# Side-chain replacements in a minibinder against a YecA family protein

The target was a bacterial YecA family protein.

Target sequence: MTTHPLPGYTELNEALGTAQSGYQASQVHGLLCGLLCGNPETHPEWERLVLGTKKSQTIHRLLQTMYEISAKQLHEFSFEFHLLLPSDDQDIHTRTEALGLWCQGFLTGLKLTQISLIEREPSELTDTLNDIIEVAQINYEDAEETEENEGAYVELAEYVRLAILMIYQELRQEPKSEANDKND

Starting binder sequence: SKEWFLKLAEKRVRLLIILKENMIKKIEDAAEAGDFAEAKEALRRYLKQKDAIDESREKYVEKVEELLRQ

Computed backbone of the complex, before any changes:
Amino acid sequence: MTTHPLPGYTELNEALGTAQSGYQASQVHGLLCGLLCGNPETHPEWERLVLGTKKSQTIHRLLQTMYEISAKQLHEFSFEFHLLLPSDDQDIHTRTEALGLWCQGFLTGLKLTQISLIEREPSELTDTLNDIIEVAQINYEDAEETEENEGAYVELAEYVRLAILMIYQELRQEPKSEANDKND
Amino acid sequence: SKEWFLKLAEKRVRLLIILKENMIKKIEDAAEAGDFAEAKEALRRYLKQKDAIDESREKYVEKVEELLRQ
């Protein structure tokens, strides 16, 4: 895609802050992608997870756009899929925090779809999910502005991007026979 | 650390291989089942993305090899 139709990070993040939602924009995008990888039909009113009872036409429009673009990119395994993260002119502490929150949101969204991940045999999927858990727990408070930390952030963000594409592929397009017992 | 970066680069290469292999398997499984509408759609998705996947994998294979020589 030659354009980036996802909502702007700053626009969404400021709107969420004004509404006192308690979420950062990266966390919301992660949450959505977790739902999409698992089963978005379990939460057709997913925006309530972000807003509760609050109303905001601005946030509603931004979340709808984010849903439409993310769902399309994941369904097509688009290599243009990207994480909603602060721009590269933000300090490394802010960007690393946002990446961790993205992964925390993702794990929350995936868990909410009630997919059984514990009973799976060790595999590339389970290894990859464990890596997302590690990224979600990164201590960003000590991150310094260095070329090494800048490179580490870039490599990690790219890893997470590819990991999400693979997780979507494994969970949403599993063969019917892996659904297992037909006598449920 | 450098060990952490090496492991991450190797994991990226592995993910890119798996992404491609899974896309190919979907085409093969659909064709074997005689579901040619699904096989055609799976092929379209694969062809749309394969060059970007291959380019990224080649780049990261080179990165892994460089790090291992240090």

All structures and binding effects described here were predicted by computation, not measured.

## Design 1: K11M/Q49D

Carrying K11M/Q49D, the binder was predicted to bind far worse than its parent, the starting sequence. On helix 1, K11 had formed a salt bridge with target D131 and rested against Y159. On helix 2, Q49 had touched the target's F77–F79 loop and hydrogen-bonded to the F79 backbone. The variant could not be placed reliably. Removing a positive charge and adding a negative one probably suited this acidic surface poorly, but neither replacement was tested alone.

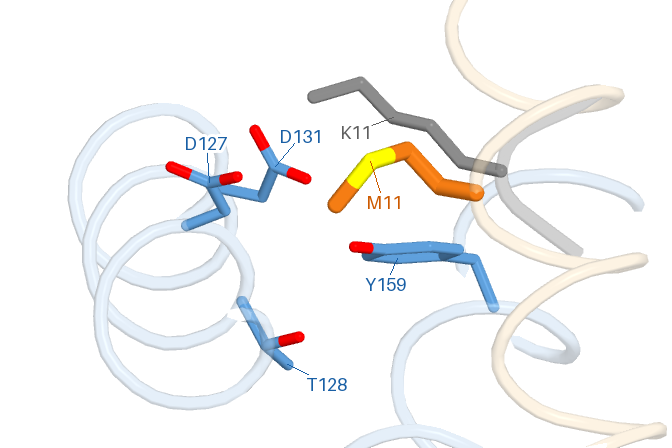
K11M near target D131 and Y159, with the old side chain in gray, the new one in orange and target residues in blue. These views use one predicted model apiece and draw its polar contacts as dashes; the text counts only contacts that most of the models share.

## Design 2: L19I

The model suggested that L19I left recognition of the target about the same, and the parent was retained. In helix 1, isoleucine kept leucine's contact with target M166 and its backbone hydrogen bond to Q169, while trading side-chain contact with L165 for Q169. A similarly sized aliphatic residue apparently served equally well.

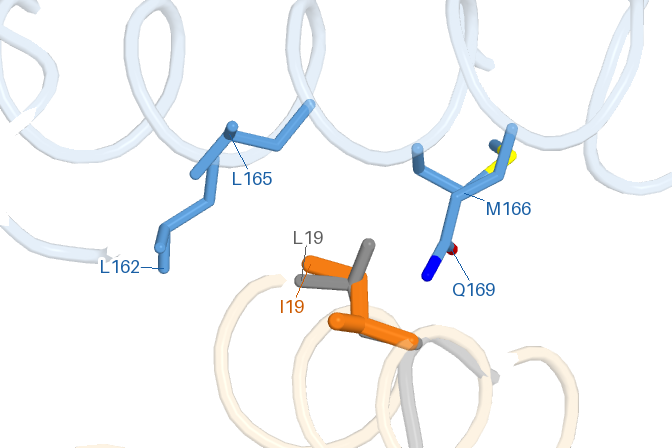
L19I beside target L162, L165, M166 and Q169.

## Design 3: R45Q

Placed in the parent, R45Q shifted predicted binding unfavorably. The helix 2 arginine had lain against target F77, which the shorter glutamine only grazed. Binder R44 also lost its salt bridge to target E76, so arginine's reach and charge may have helped hold this edge of the interface.

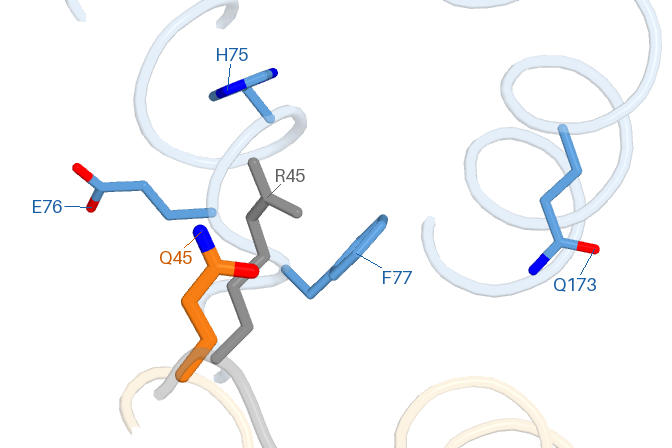
R45Q with target H75, E76, F77 and Q173.

## Design 4: W4V/F5Y

W4V/F5Y reduced the computed affinity. Near the start of helix 1, W4 had covered target A152 and L156, and F5 had also touched A152. Valine made no lasting contact, and tyrosine lay against target E155 instead. Losing nonpolar coverage was a plausible cause, although the replacements could not be judged separately.

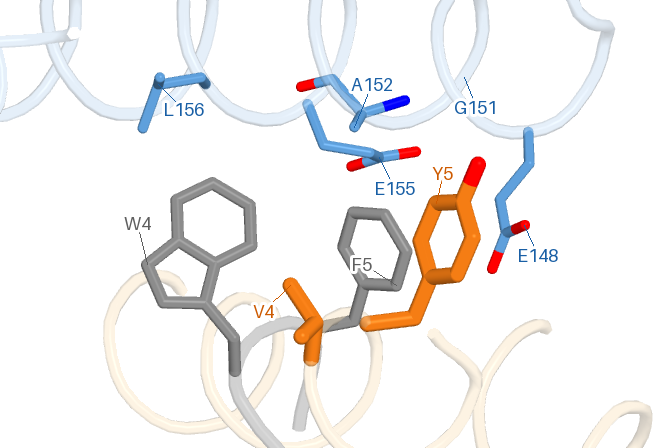
W4V/F5Y near target A152, E155 and L156.

## Design 5: L15Y/L16N

With L15Y/L16N, modelled binding was much weaker than the parent's. In helix 1, L15 had nestled among target Y159, L162, A163 and M166, while L16 met F79 and L162. Tyrosine lost Y159 and hydrogen-bonded to target E124 and T128, asparagine scarcely reached its neighbors, and the binder shifted position. The new hydrogen bonds apparently could not compensate for disturbing the hydrophobic center.

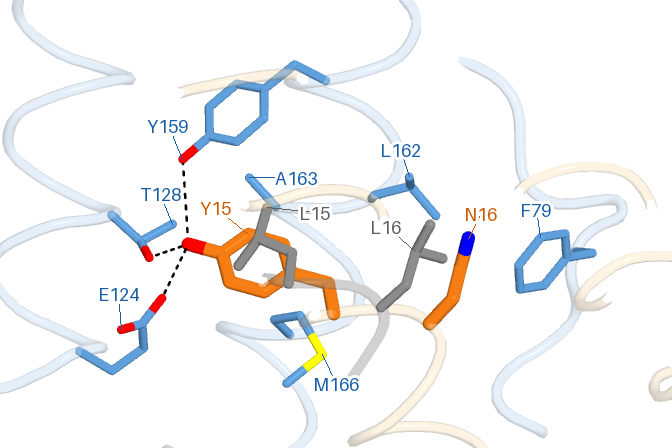
L15Y/L16N among target F79, E124, T128, Y159, L162 and M166.

## Design 6: M23L

According to the model, M23L severely hindered recognition in this parent. The helix 1 methionine had leaned on target F77, but leucine hardly reached the ring. The backbone hydrogen bond from binder L19 to target Q169 disappeared, as did the salt bridge from binder R44 to target E76. In this setting, the replacement seemed to loosen the surrounding interface.

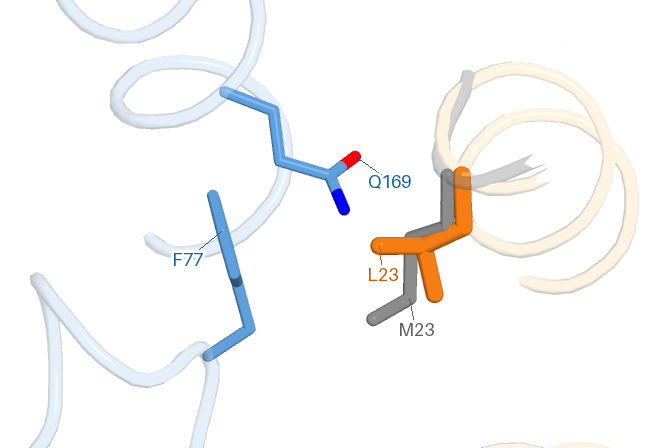
M23L near target F77 and Q169.

## Design 7: E41L/I53L

Introducing E41L/I53L into helix 2 moved predicted binding in an unfavorable direction. L41 removed a like-charge approach to target E76 but found no steady partner, and L53 touched target F79 as isoleucine had. Binder L19 and R44 lost their polar links to target Q169 and E76, which may have outweighed any relief from repulsion.

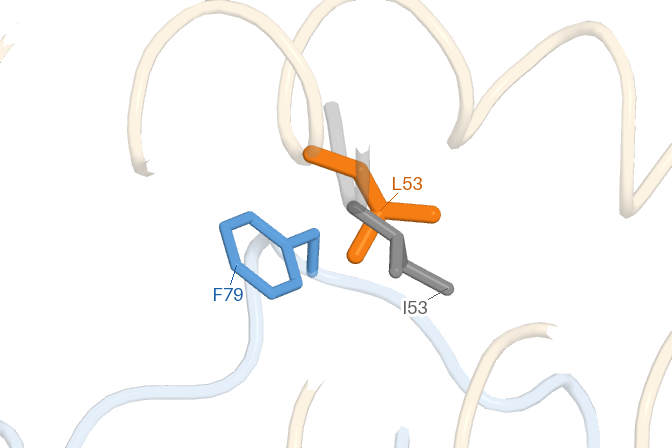
I53L beside target F79.

## Design 8: K26D/Q49N

K26D/Q49N enhanced the predicted affinity, and this design became the parent. On helix 1, aspartate gave up lysine's contact and hydrogen bond with target Q173. On helix 2, asparagine hydrogen-bonded to the backbones of both target F77 and F79, where glutamine had bonded only to F79. Binder E41 and R44 both lost their charge interactions with target E76. A shorter amide fitting the loop backbone was an attractive explanation, but Q49N was not isolated.

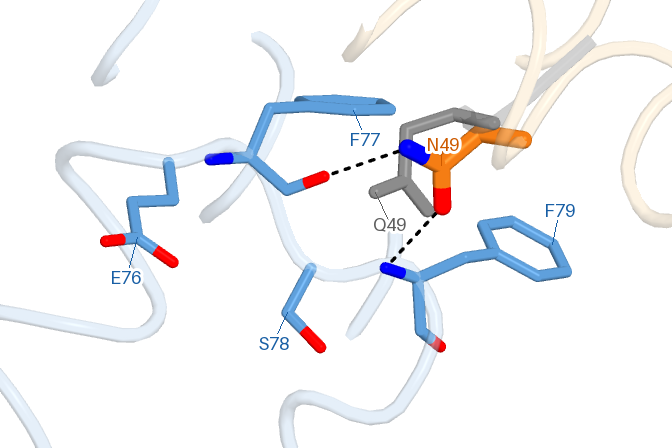
Q49N at the target's E76–F79 segment.

## Design 9: N49F

Bearing N49F, the binder was expected to bind far worse than the new parent. Phenylalanine could not reproduce asparagine's hydrogen bonds to the backbone of target F77 and F79, and no dependable binding arrangement emerged. Despite its aromatic neighbors, this position seemed to need a compact polar group.

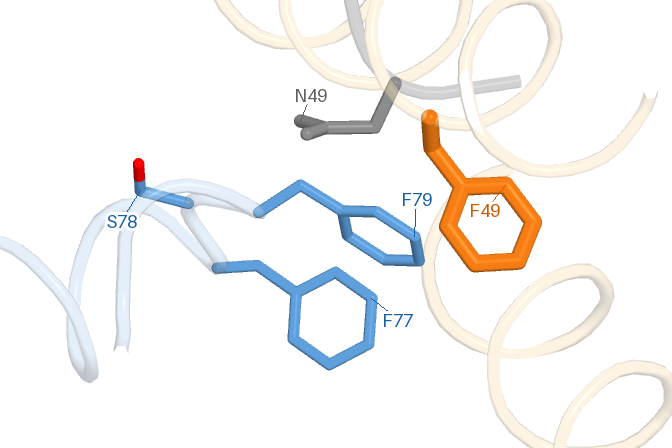
N49F beside target F77, S78 and F79.

## Design 10: L19K/N22S

The model indicated that L19K/N22S greatly impaired recognition. L19 had occupied a nonpolar patch around target M166, and N22, a turn farther along helix 1, had hydrogen-bonded to target Q169 and E170. The variant's placement was too uncertain to assign contacts. Burying a charge and shortening a hydrogen-bonding side chain could each have contributed.

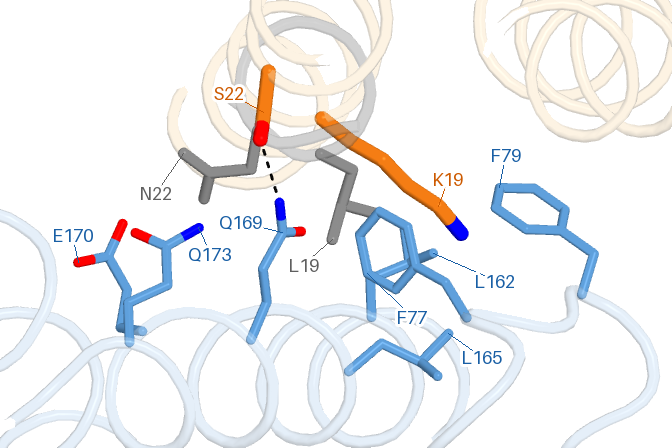
L19K/N22S near target L162, L165, Q169 and E170.

## Design 11: A33E

Added to the parent, A33E left predicted binding roughly where it was and was not carried forward. Neither alanine nor glutamate at this late helix 1 position engaged the target consistently, which probably explained the indifference to charge.

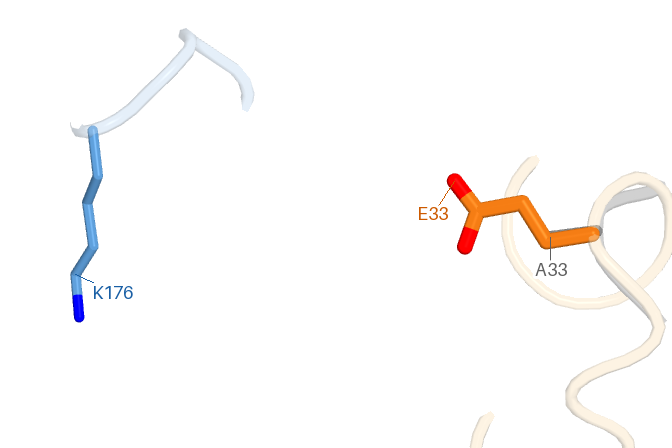
A33E with target K176.

## Design 12: R14Q

R14Q was computed to lower affinity. In the parent, this helix 1 arginine lay along target E124 and formed a salt bridge with it, whereas neutral glutamine made only glancing contact. Binder W4 and F5 also lost contacts with target G151, A152 and L156, suggesting that the charge pair helped seat the helix.

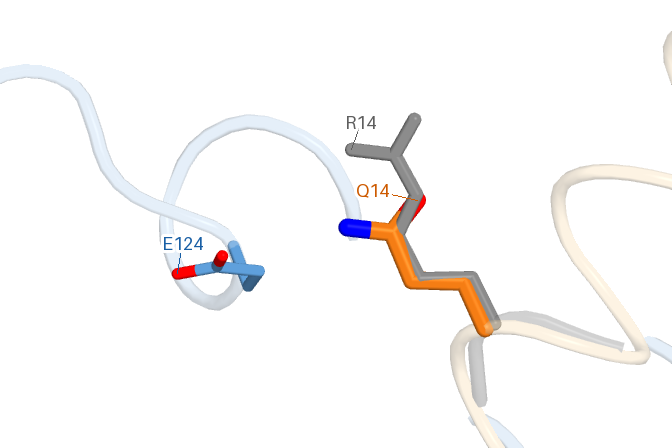
R14Q beside target E124.

## Design 13: N49E

With N49E, the binder was predicted to bind less well than the parent. Glutamate touched target S78 and F79 and retained a hydrogen bond to the F79 backbone, but lost the one to F77. Unlike an amide, a carboxylate cannot donate hydrogen bonds, and it probably matched this loop less well.

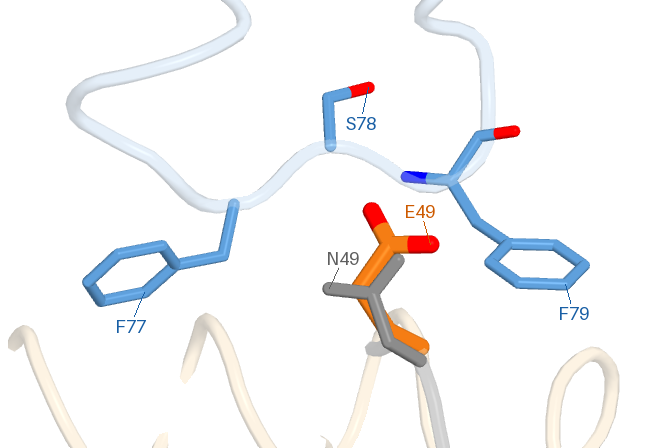
N49E beside target F77, S78 and F79.

## Design 14: M23L

The model suggested that M23L improved recognition in the K26D/Q49N background, and it joined the parent. Leucine now maintained methionine's contact with target F77, which it had largely lost in design 6. K26D/Q49N may have seated the loop differently enough to accommodate the branched side chain, though the contacts did not reveal why leucine surpassed methionine.

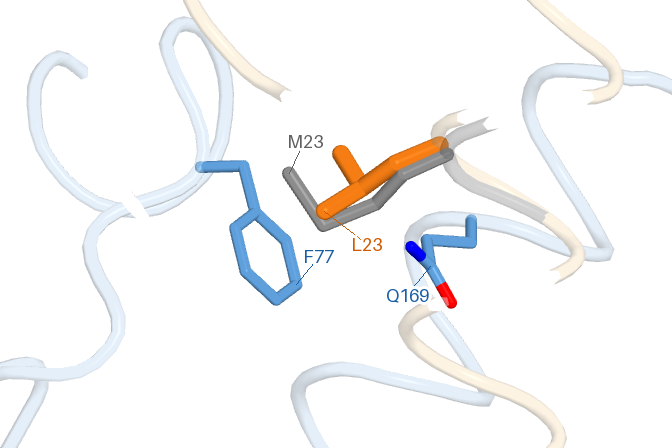
M23L with target F77 and Q169.

## Design 15: R45Q

In the updated parent, R45Q shifted modelled binding unfavorably. Arginine now lay against target E76, and glutamine did too, but binder N22 lost its backbone hydrogen bond to target Q173. Together with design 3, this suggested that a long, positive side chain suited the neighborhood of acidic E76.

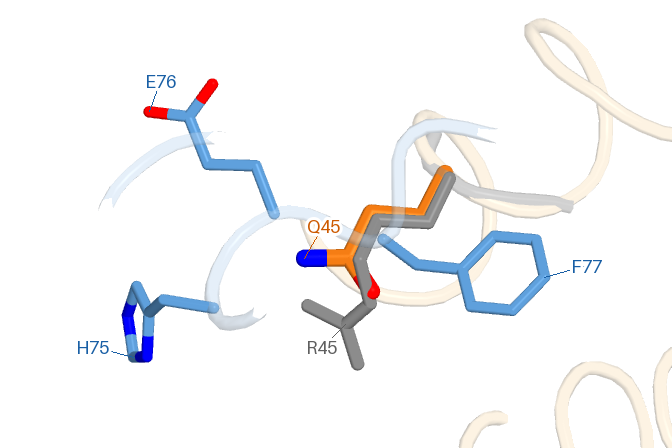
R45Q near target H75, E76 and F77.

## Design 16: L19Y

L19Y sharply reduced the predicted affinity. Leucine had fitted among target F77, L165 and M166. Tyrosine reached target F79 and hydrogen-bonded to the F77 backbone but abandoned M166, while binder N49 and I53 lost their packing against F77. Given that isoleucine had been tolerated, the larger ring probably crowded a site suited to aliphatic residues.

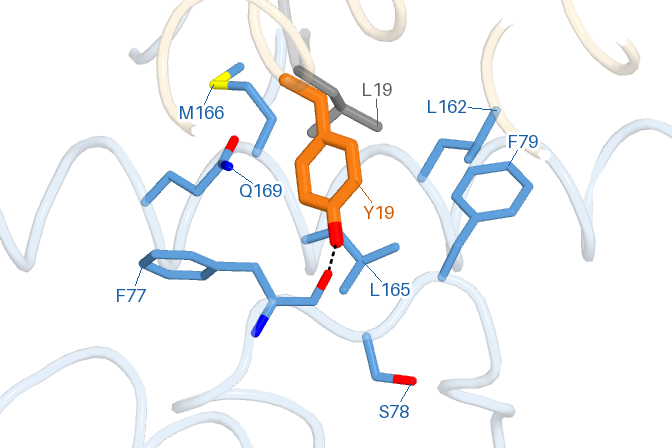
L19Y among target F77, F79, L165, M166 and Q169.

## Design 17: R12I

Carrying R12I, the binder was predicted to bind better than the parent, and the replacement was kept. The helix 1 arginine had formed salt bridges with target E155 and E158 and touched L162. Isoleucine gave these up and settled against target Y159, while binder F5 gained contact with target E148 and binder L19 with target L162. Closer hydrophobic packing may have been worth more than salt bridges that had to compete with water.

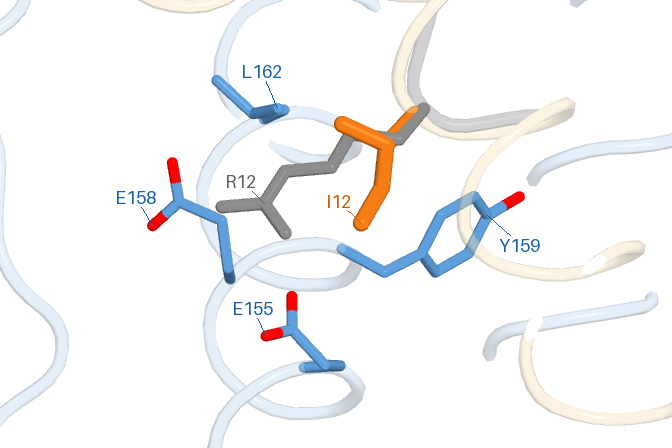
R12I among target E155, E158, Y159 and L162.

## What the target wants from a binder

The best design combined R12I/M23L/K26D/Q49N. It had a confidently modelled interface and was predicted to bind far better than the starting binder.

Final binder sequence: SKEWFLKLAEKIVRLLIILKENLIKDIEDAAEAGDFAEAKEALRRYLKNKDAIDESREKYVEKVEELLRQ

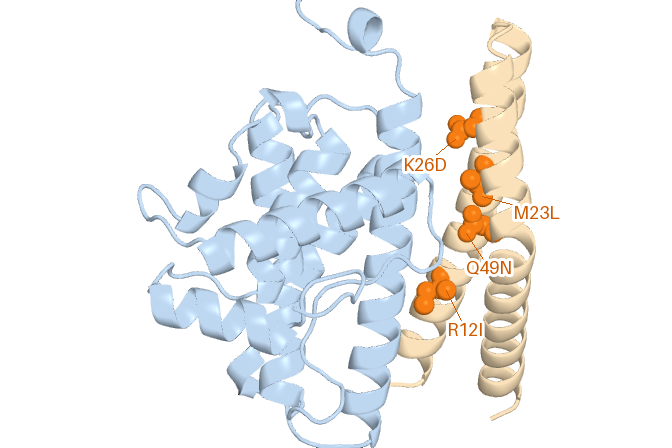
The final complex, with the target in pale blue, the binder in pale orange and side chains that differ from the start as orange spheres.

The predictions favored a hydrophobic stripe along binder helix 1. W4 and F5 covered the region around target A152, while L8, I12, L15, L16 and L19 followed the surface running from target L156 through Y159 and L162 to M166. Position 19 accepted leucine or isoleucine, and position 12 preferred isoleucine to arginine. Binder L23 met target F77, but leucine was favored there only after K26D/Q49N.

At the target's F77–F79 loop, the models preferred a small neutral amide at binder position 49 to bond with the backbone, with binder A52, I53 and S56 against F79. Around the edges they favored arginine at binder positions 14 and 45, near target E124 and E76. Binder K11 and N22 kept their polar links to target D131 and to Q169 and E170, though each was replaced only in a pair.

The predictions argued against tyrosine at binder position 19, an aromatic or acidic residue at 49, and glutamine in place of either edge arginine. On the less direct evidence of paired replacements, they also discouraged stripping aromatic bulk from the start of helix 1 or putting polar or charged groups into its hydrophobic center.